Interviewer: The target is an Acinetobacter protein containing a CobQ/CobB/MinD/ParA nucleotide binding domain, with this sequence: MILLIANSKGGVGKTSLATSFLAELAKNNAVIGVDLDSANKAASDIWSSQRTEEQGKFYYMSGNILDELKNAGREYDHVVIDAGGYDNAELRSAMVVADVILVPLKVGANSNIEGFRNTVDLIASINKTRENKARVIGVVTGKPHIGSTPEIDRAINEIVEEPNIESVNTIIGDRTWYGRAYDSYQGLTELEPENHREKKYIDIAKDEFLNLFNEVMNVE

The starting design is a 64-residue minibinder: SRRELAEMLAEQIREYHSLMLAMWSGEISPETFERLAGEVEAVDRVLKRLIRRADAEADAAARR

Here is the predicted structure of the unmutated complex.
Amino acid sequence: MILLIANSKGGVGKTSLATSFLAELAKNNAVIGVDLDSANKAASDIWSSQRTEEQGKFYYMSGNILDELKNAGREYDHVVIDAGGYDNAELRSAMVVADVILVPLKVGANSNIEGFRNTVDLIASINKTRENKARVIGVVTGKPHIGSTPEIDRAINEIVEEPNIESVNTIIGDRTWYGRAYDSYQGLTELEPENHREKKYIDIAKDEFLNLFNEVMNVE
Amino acid sequence: SRRELAEMLAEQIREYHSLMLAMWSGEISPETFERLAGEVEAVDRVLKRLIRRADAEADAAARR
């Protein structure tokens, strides 16, 4: 399966779900990551630097990548593409071949909503031309320890009201454990607690991520 | 109406999130969460199917 993580501008690398998806898939599958962030290349140059092929790695791709993506889709069980919300030829190629496109919407600024809408509109325009349409999934990200708030409700409503995107039940909290895992060259589900106090909170973060992972990876 | 279906789906997402918070706080057991979340998921699948149908019908009408 080819999974595209279509982040808004500035959402790649340390703040992207892509590294955690790749690492979890790598546990039982042959996987490859594709890093489309030309500005930083953090997933390919930094995060992948201390990983083996078996653990899952990102490789930077640019230019005419459509055939490379198709070849990766045939050679690996899963391909995870990390993209940063810039409308360019590489992102469009990823949108043409992806089986599933996950579009995060971070709770907060109105610019996040604008970026989300622009990304979904681009996906919808490309998806209309495809014979085999991508499954397009919106996920709310942000504030984990607050129940329903106007900002969370607005993000949920943005996703459910959009005709070109499917919702999921999981809301991804703003959890420091993603950053901890990333700085250790790990996905979230590879992270181990350093003490018994951390274990509860790391387990919650893993449970939340795995709930999203199952909603994205399962067809039903 | 599509708007009413979307409002119902938004409520289901909020309910699911509340169930996860309750499980993590220890207010409900993992077994209770599984049962209640399963009920929410069953409703979600129906709502999503109806929304997709409404969107497809709207698209077809727009082409006419």

Where do the two meet?

Designer: The site spans two target helices, one bearing I156 and V160, the other I204, D207 and N211, and a loop that includes P163, S167, N169 and I171. The binder's first helix makes most of the contacts, from R2 to W24, while its second reaches the loop through D44, K48 and D55. All the structures here, and all the effects on binding, are computed rather than measured. Each variant is compared with the working design, the best one so far.

Interviewer: Is the binder's S1M variant predicted to bind more strongly?

Designer: No, much more weakly. Position 1 lies just ahead of the first helix, and neither serine nor methionine keeps a steady contact with the target there. Farther along, binder Y16 loses its hydrogen bond to target N211, but the local contacts don't explain why. The starting sequence remains the working design.

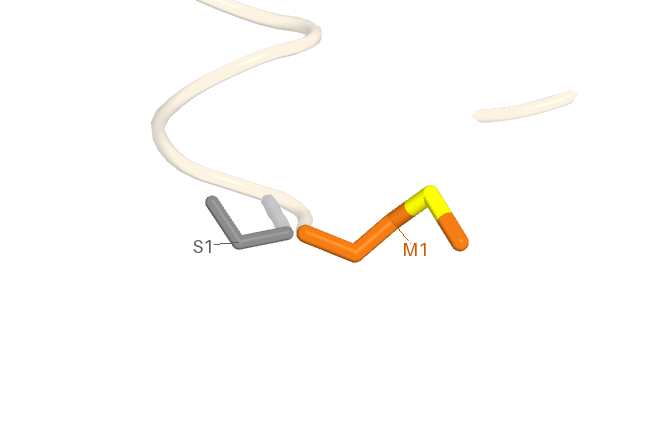
Binder mutation S1M, with the old side chain gray and the new one orange; target residues, blue in the close-ups, are too distant to be drawn here. Here and below, any dashes link polar atoms that lie close in one sampled model; the text goes by what most predictions agree on, which may be fewer bonds.

Interviewer: Would L9F be modelled as a stronger or a weaker candidate?

Designer: Far weaker, by the prediction. Binder L9, on the first helix, rests against target V160 in a hydrophobic pairing. With phenylalanine, the binder has no reliable placement on the target. The larger ring may be hard to accommodate in this particular design, though there are no new contacts to confirm that. Leucine stays.

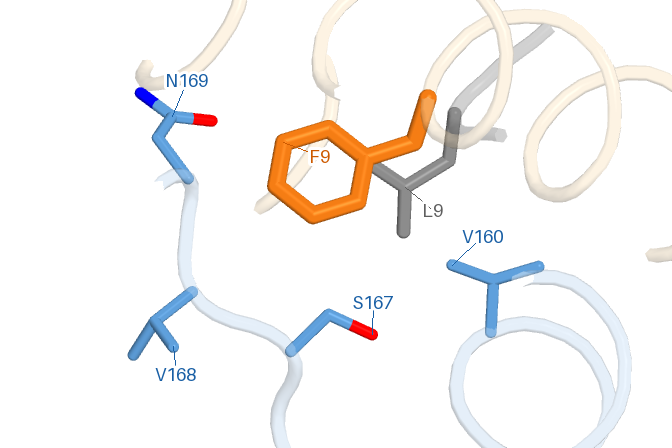
Binder mutation L9F, with target V160, S167, V168 and N169.

Interviewer: Is the version with M20L and I28M expected to bind better than the working design?

Designer: No, it is predicted to be much poorer. Binder M20, on the first helix, lies against target N211, while binder I28 sits in a loop with no lasting target contact. The double variant's position is uncertain. Replacing flexible methionine with branched leucine could spoil the fit, but either mutation might be responsible, and both are dropped.

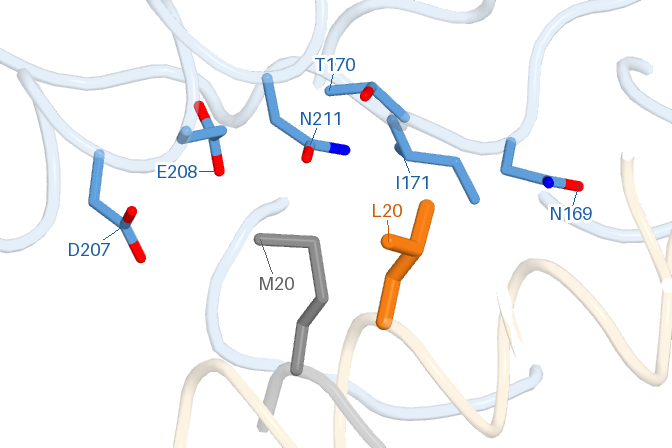
Binder mutation M20L, laid onto the earlier design's pose, with target residues including I171, D207 and N211.

Interviewer: What is the expected affinity change for I13E?

Designer: A large predicted decrease. Binder I13, midway along the first helix, meets target I156, and the glutamate variant finds no convincing binding mode. Burying a charge against a hydrophobic side chain means shedding water with little in return, which is the likely problem. Isoleucine is kept.

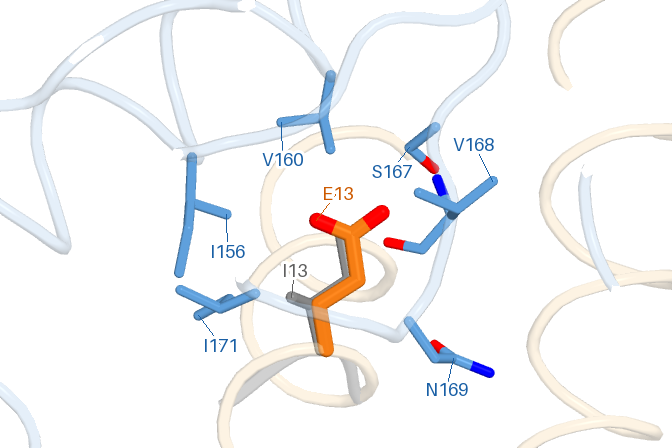
Binder mutation I13E, laid onto the earlier design's pose, with target residues including I156, V160 and I171.

Interviewer: Is the L9N variant a stronger binder in the model?

Designer: No, it is modelled as far weaker. The leucine's contact with target V160 disappears, asparagine finds no steady partner, and the binder sits differently. A short polar amide is probably a poor way to cover valine's nonpolar surface. The working design keeps L9.

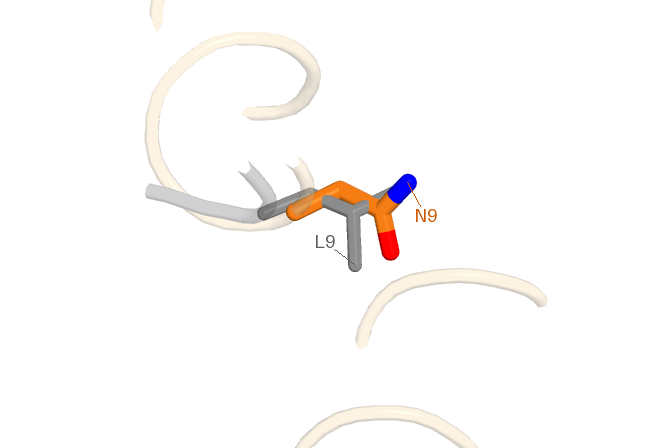
Binder mutation L9N, with the old binder laid onto the new pose and no target residue near enough to draw.

Interviewer: Would R14P make a stronger or a weaker predicted binder?

Designer: A much weaker one is predicted. Binder R14 only grazes target S148, D153, I156 and N157, yet the proline variant cannot be placed with confidence. Proline lacks the backbone NH that helical hydrogen bonding needs, so it probably distorts the first helix right beside binder I13. Arginine stays.

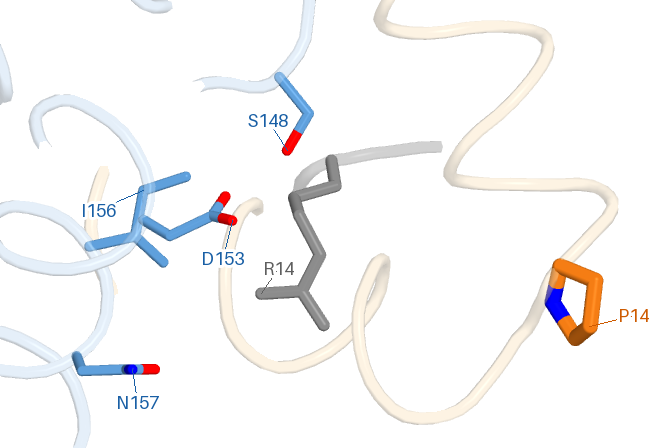
Binder mutation R14P, laid onto the earlier design's pose, with target S148, D153, I156 and N157.

Interviewer: Do H17L and W24K together improve on the working design?

Designer: No, computed binding is far poorer. On the first helix, binder H17 touches target I171, and binder W24 lies against target I204 and E208 while hydrogen bonding to D207. The variant has no dependable pose. Removing both rings may cost too much packing, but their effects can't be separated. Neither mutation is retained.

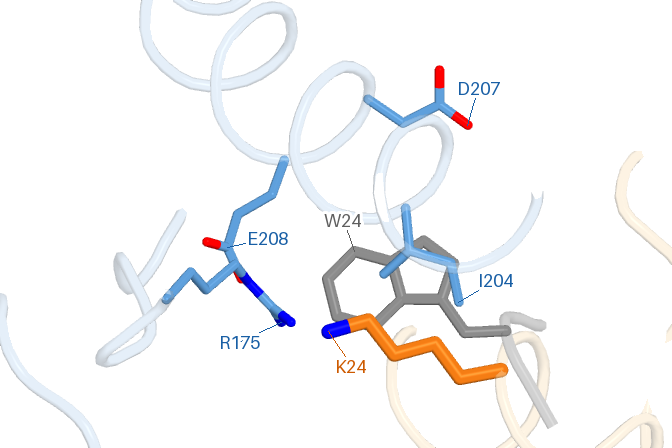
Binder mutation W24K, with target R175, I204, D207 and E208.

Interviewer: How is affinity expected to change with R2Y?

Designer: It is expected to fall sharply. Binder R2, at the start of the first helix, hydrogen bonds to the backbone of target V160. With tyrosine, no clear arrangement emerges. A rigid ring probably can't present a donor to that backbone as flexible arginine can, and R2 remains.

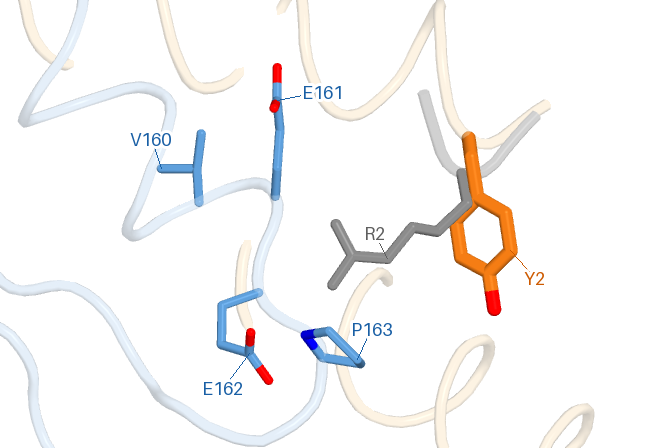
Binder mutation R2Y, laid onto the earlier design's pose, with target V160, E161, E162 and P163.

Interviewer: Is the variant with W24H and K48R predicted to be a stronger binder?

Designer: Yes, the prediction is stronger. Binder H24 preserves tryptophan's contact with target I204 and its hydrogen bond to D207, though it no longer meets E208. On the second helix, binder R48 keeps lysine's bond to the backbone of target S167 and adds bonds to the S167 side chain and N169. Binder H17 also gains contact with target K143. Arginine's several donors plausibly suit this polar loop, but the gain belongs to the pair. Both enter the working design.

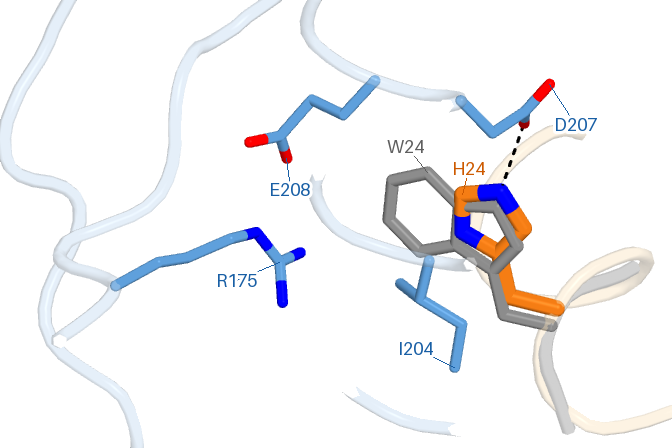
Binder mutation W24H, with target R175, I204, D207 and E208.

Interviewer: Would R48S be a stronger or a weaker candidate?

Designer: Weaker, it seems from the prediction. Binder R48 bonds to target S167 and N169, whereas serine holds no steady contact. It is presumably too short to reach the loop from the second helix, so arginine stays.

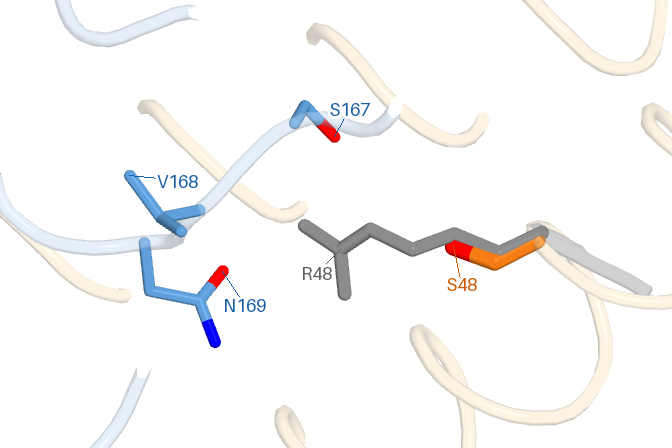
Binder mutation R48S, with target S167, V168 and N169.

Interviewer: Is the Y16Q version modelled as a better binder than the working design?

Designer: No, it is modelled as much poorer. Binder Y16, on the first helix, nestles against target N169 and N211 and hydrogen bonds to N211. Glutamine touches and bonds to N169 alone. Binder M20 loses contact with N211 too, and binder R2 shifts from target E161 to P163. The tyrosine seems to bridge the target's loop and helix in a way that a new hydrogen bond can't replace. Y16 is kept.

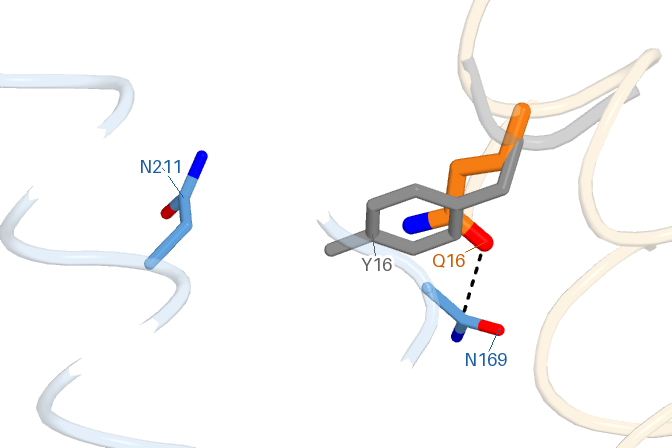
Binder mutation Y16Q, with target N169 and N211.

Interviewer: What affinity change is expected for R2N?

Designer: A steep predicted drop. In the working design, binder R2 bonds to the backbone of target V160 and leans on E161. The asparagine variant has no trustworthy placement. Asparagine can donate hydrogen bonds, as tyrosine can, so arginine's reach or its positive charge near the target's glutamates may be what matters. R2 stays.

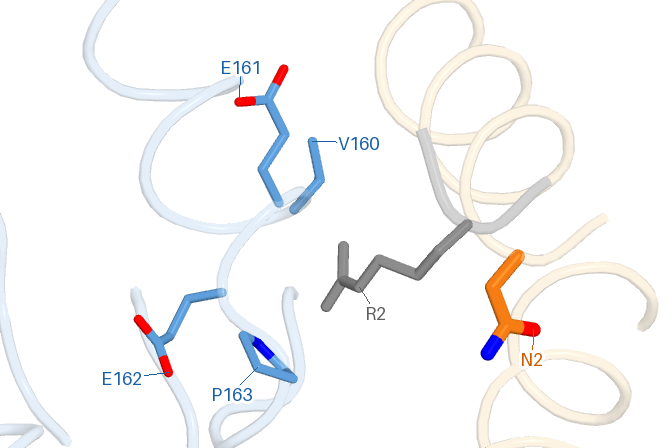
Binder mutation R2N, with target V160, E161, E162 and P163.

Interviewer: Is the R48Q variant computed to bind more strongly?

Designer: No, its predicted binding is weaker. Glutamine keeps the bonds to the backbone and side chain of target S167, but lacks arginine's bond to target N169, and binder D44 loses its own bond to N169. Leaving that asparagine without either partner could explain the decline. Arginine is retained.

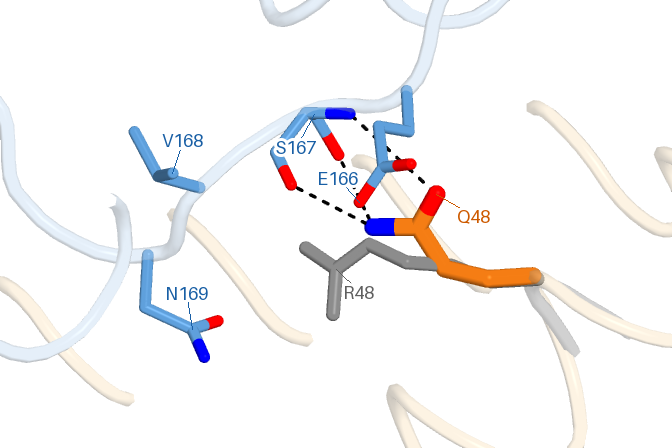
Binder mutation R48Q, with target E166, S167, V168 and N169.

Interviewer: Would M23K give a stronger or a weaker candidate?

Designer: A stronger one, according to the model. Binder M23, late in the first helix, only brushes target D207, while lysine forms a salt bridge with it. Giving that acidic side chain an oppositely charged partner is the likely benefit. Elsewhere, binder I13 gains contact with target I171, and binder R48 gives up its bond to target N169. K23 joins the working design.

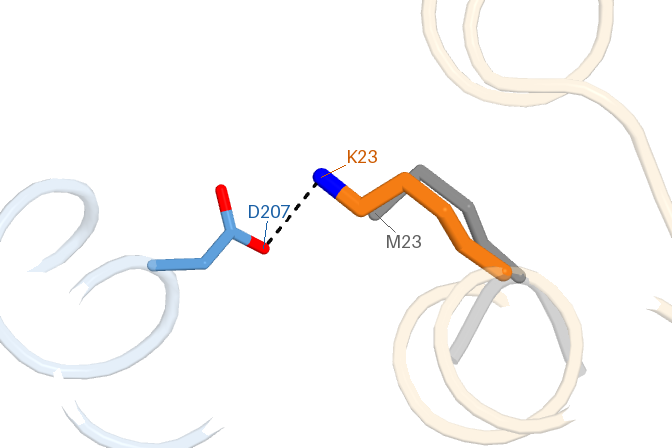
Binder mutation M23K, with target D207.

Interviewer: Is the version combining L9F and R48T predicted to bind better than the working design?

Designer: No, they're about on par in the prediction. Binder F9 keeps leucine's contact with target V160 and also reaches S167, while binder T48 loses arginine's bonds to S167 and has no steady partner. Binder R52 gains a salt bridge with target E166, although it comes near the like-charged target R135. Binder D55 adds a bond to the backbone of target N164.

Phenylalanine alone fares badly in the starting design, so context matters. Perhaps the smaller threonine leaves room for the ring near S167, but the two backgrounds also differ at binder positions 23 and 24. The working design keeps L9 and R48.

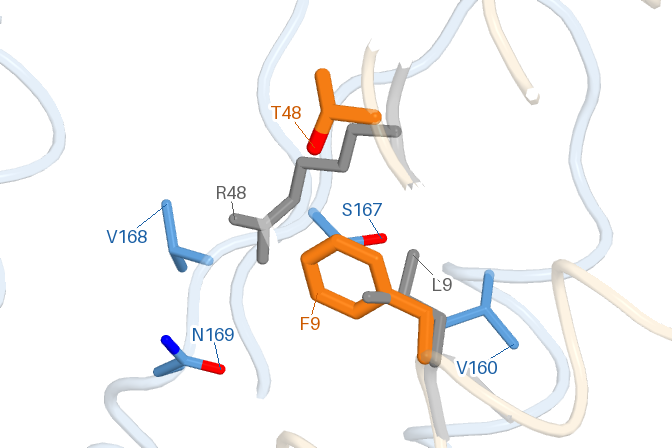
Binder mutations L9F and R48T, with target V160, S167, V168 and N169.

Interviewer: What is the expected affinity change for D44Q?

Designer: A predicted increase. At this second-helix position, both aspartate and glutamine hydrogen bond to target N169, and elsewhere binder I13 loses its contact with target I171. The contacts therefore don't explain the gain. A longer, neutral amide might make the bond with better geometry or shed water more cheaply. Q44 is carried forward.

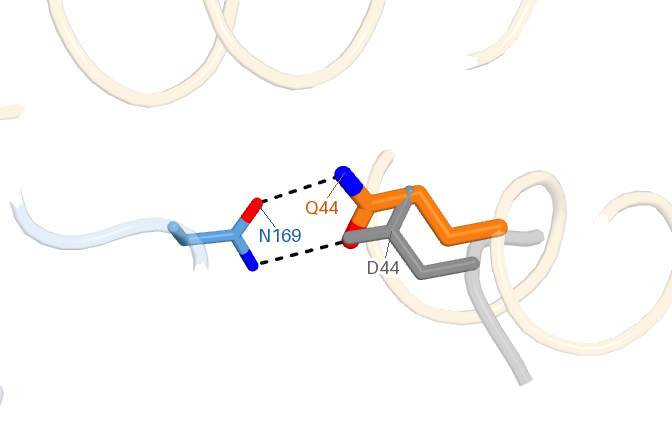
Binder mutation D44Q, with target N169.

Interviewer: Which design comes out best overall?

Designer: The one carrying M23K, W24H, D44Q and K48R. It is predicted to bind far better than the starting design, and its interface is modelled with confidence. Its sequence is: SRRELAEMLAEQIREYHSLMLAKHSGEISPETFERLAGEVEAVQRVLRRLIRRADAEADAAARR

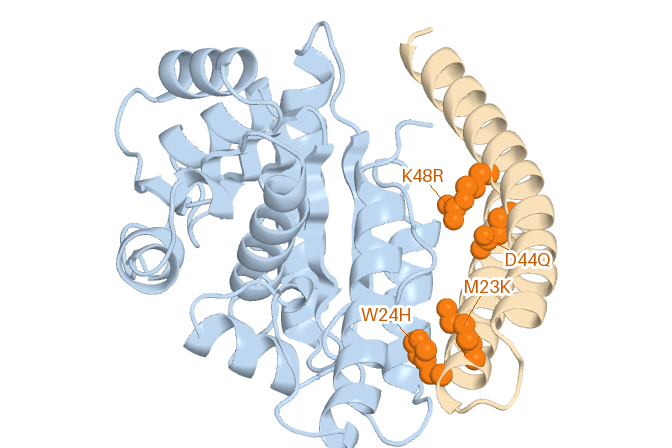
The whole final complex, with the target pale blue, the binder pale orange, and the side chains from M23K, W24H, D44Q and K48R as orange spheres.

Interviewer: So what does this target want from a binder?

Designer: The predictions favor an unbroken first helix with hydrophobic side chains facing the target's nonpolar patch: binder A6 and L9 against target V160, and binder I13 against target I156. Beside them, binder Y16 spans target N169 and N211, binder H17 meets target K143 and I171, and binder M20 rests on target N211.

Around that core, they favor positive charges and hydrogen bond donors. Binder R2 reaches the backbone of target V160, binder R14 forms a salt bridge with target D153, and binder K23 and H24 share target D207. On the second helix, they favor long polar side chains, with glutamine at 44 for target N169 and arginine at 48 for target S167.

They argue against proline within the first helix, polar replacements at binder positions 9 and 13, glutamine at 16, and tyrosine or asparagine at 2. The pairs M20L with I28M and H17L with W24K are also disfavored. Enlarging position 9 or shortening position 48 is unfavorable alone in the variants tried, yet L9F with R48T breaks even, so those positions are best considered together.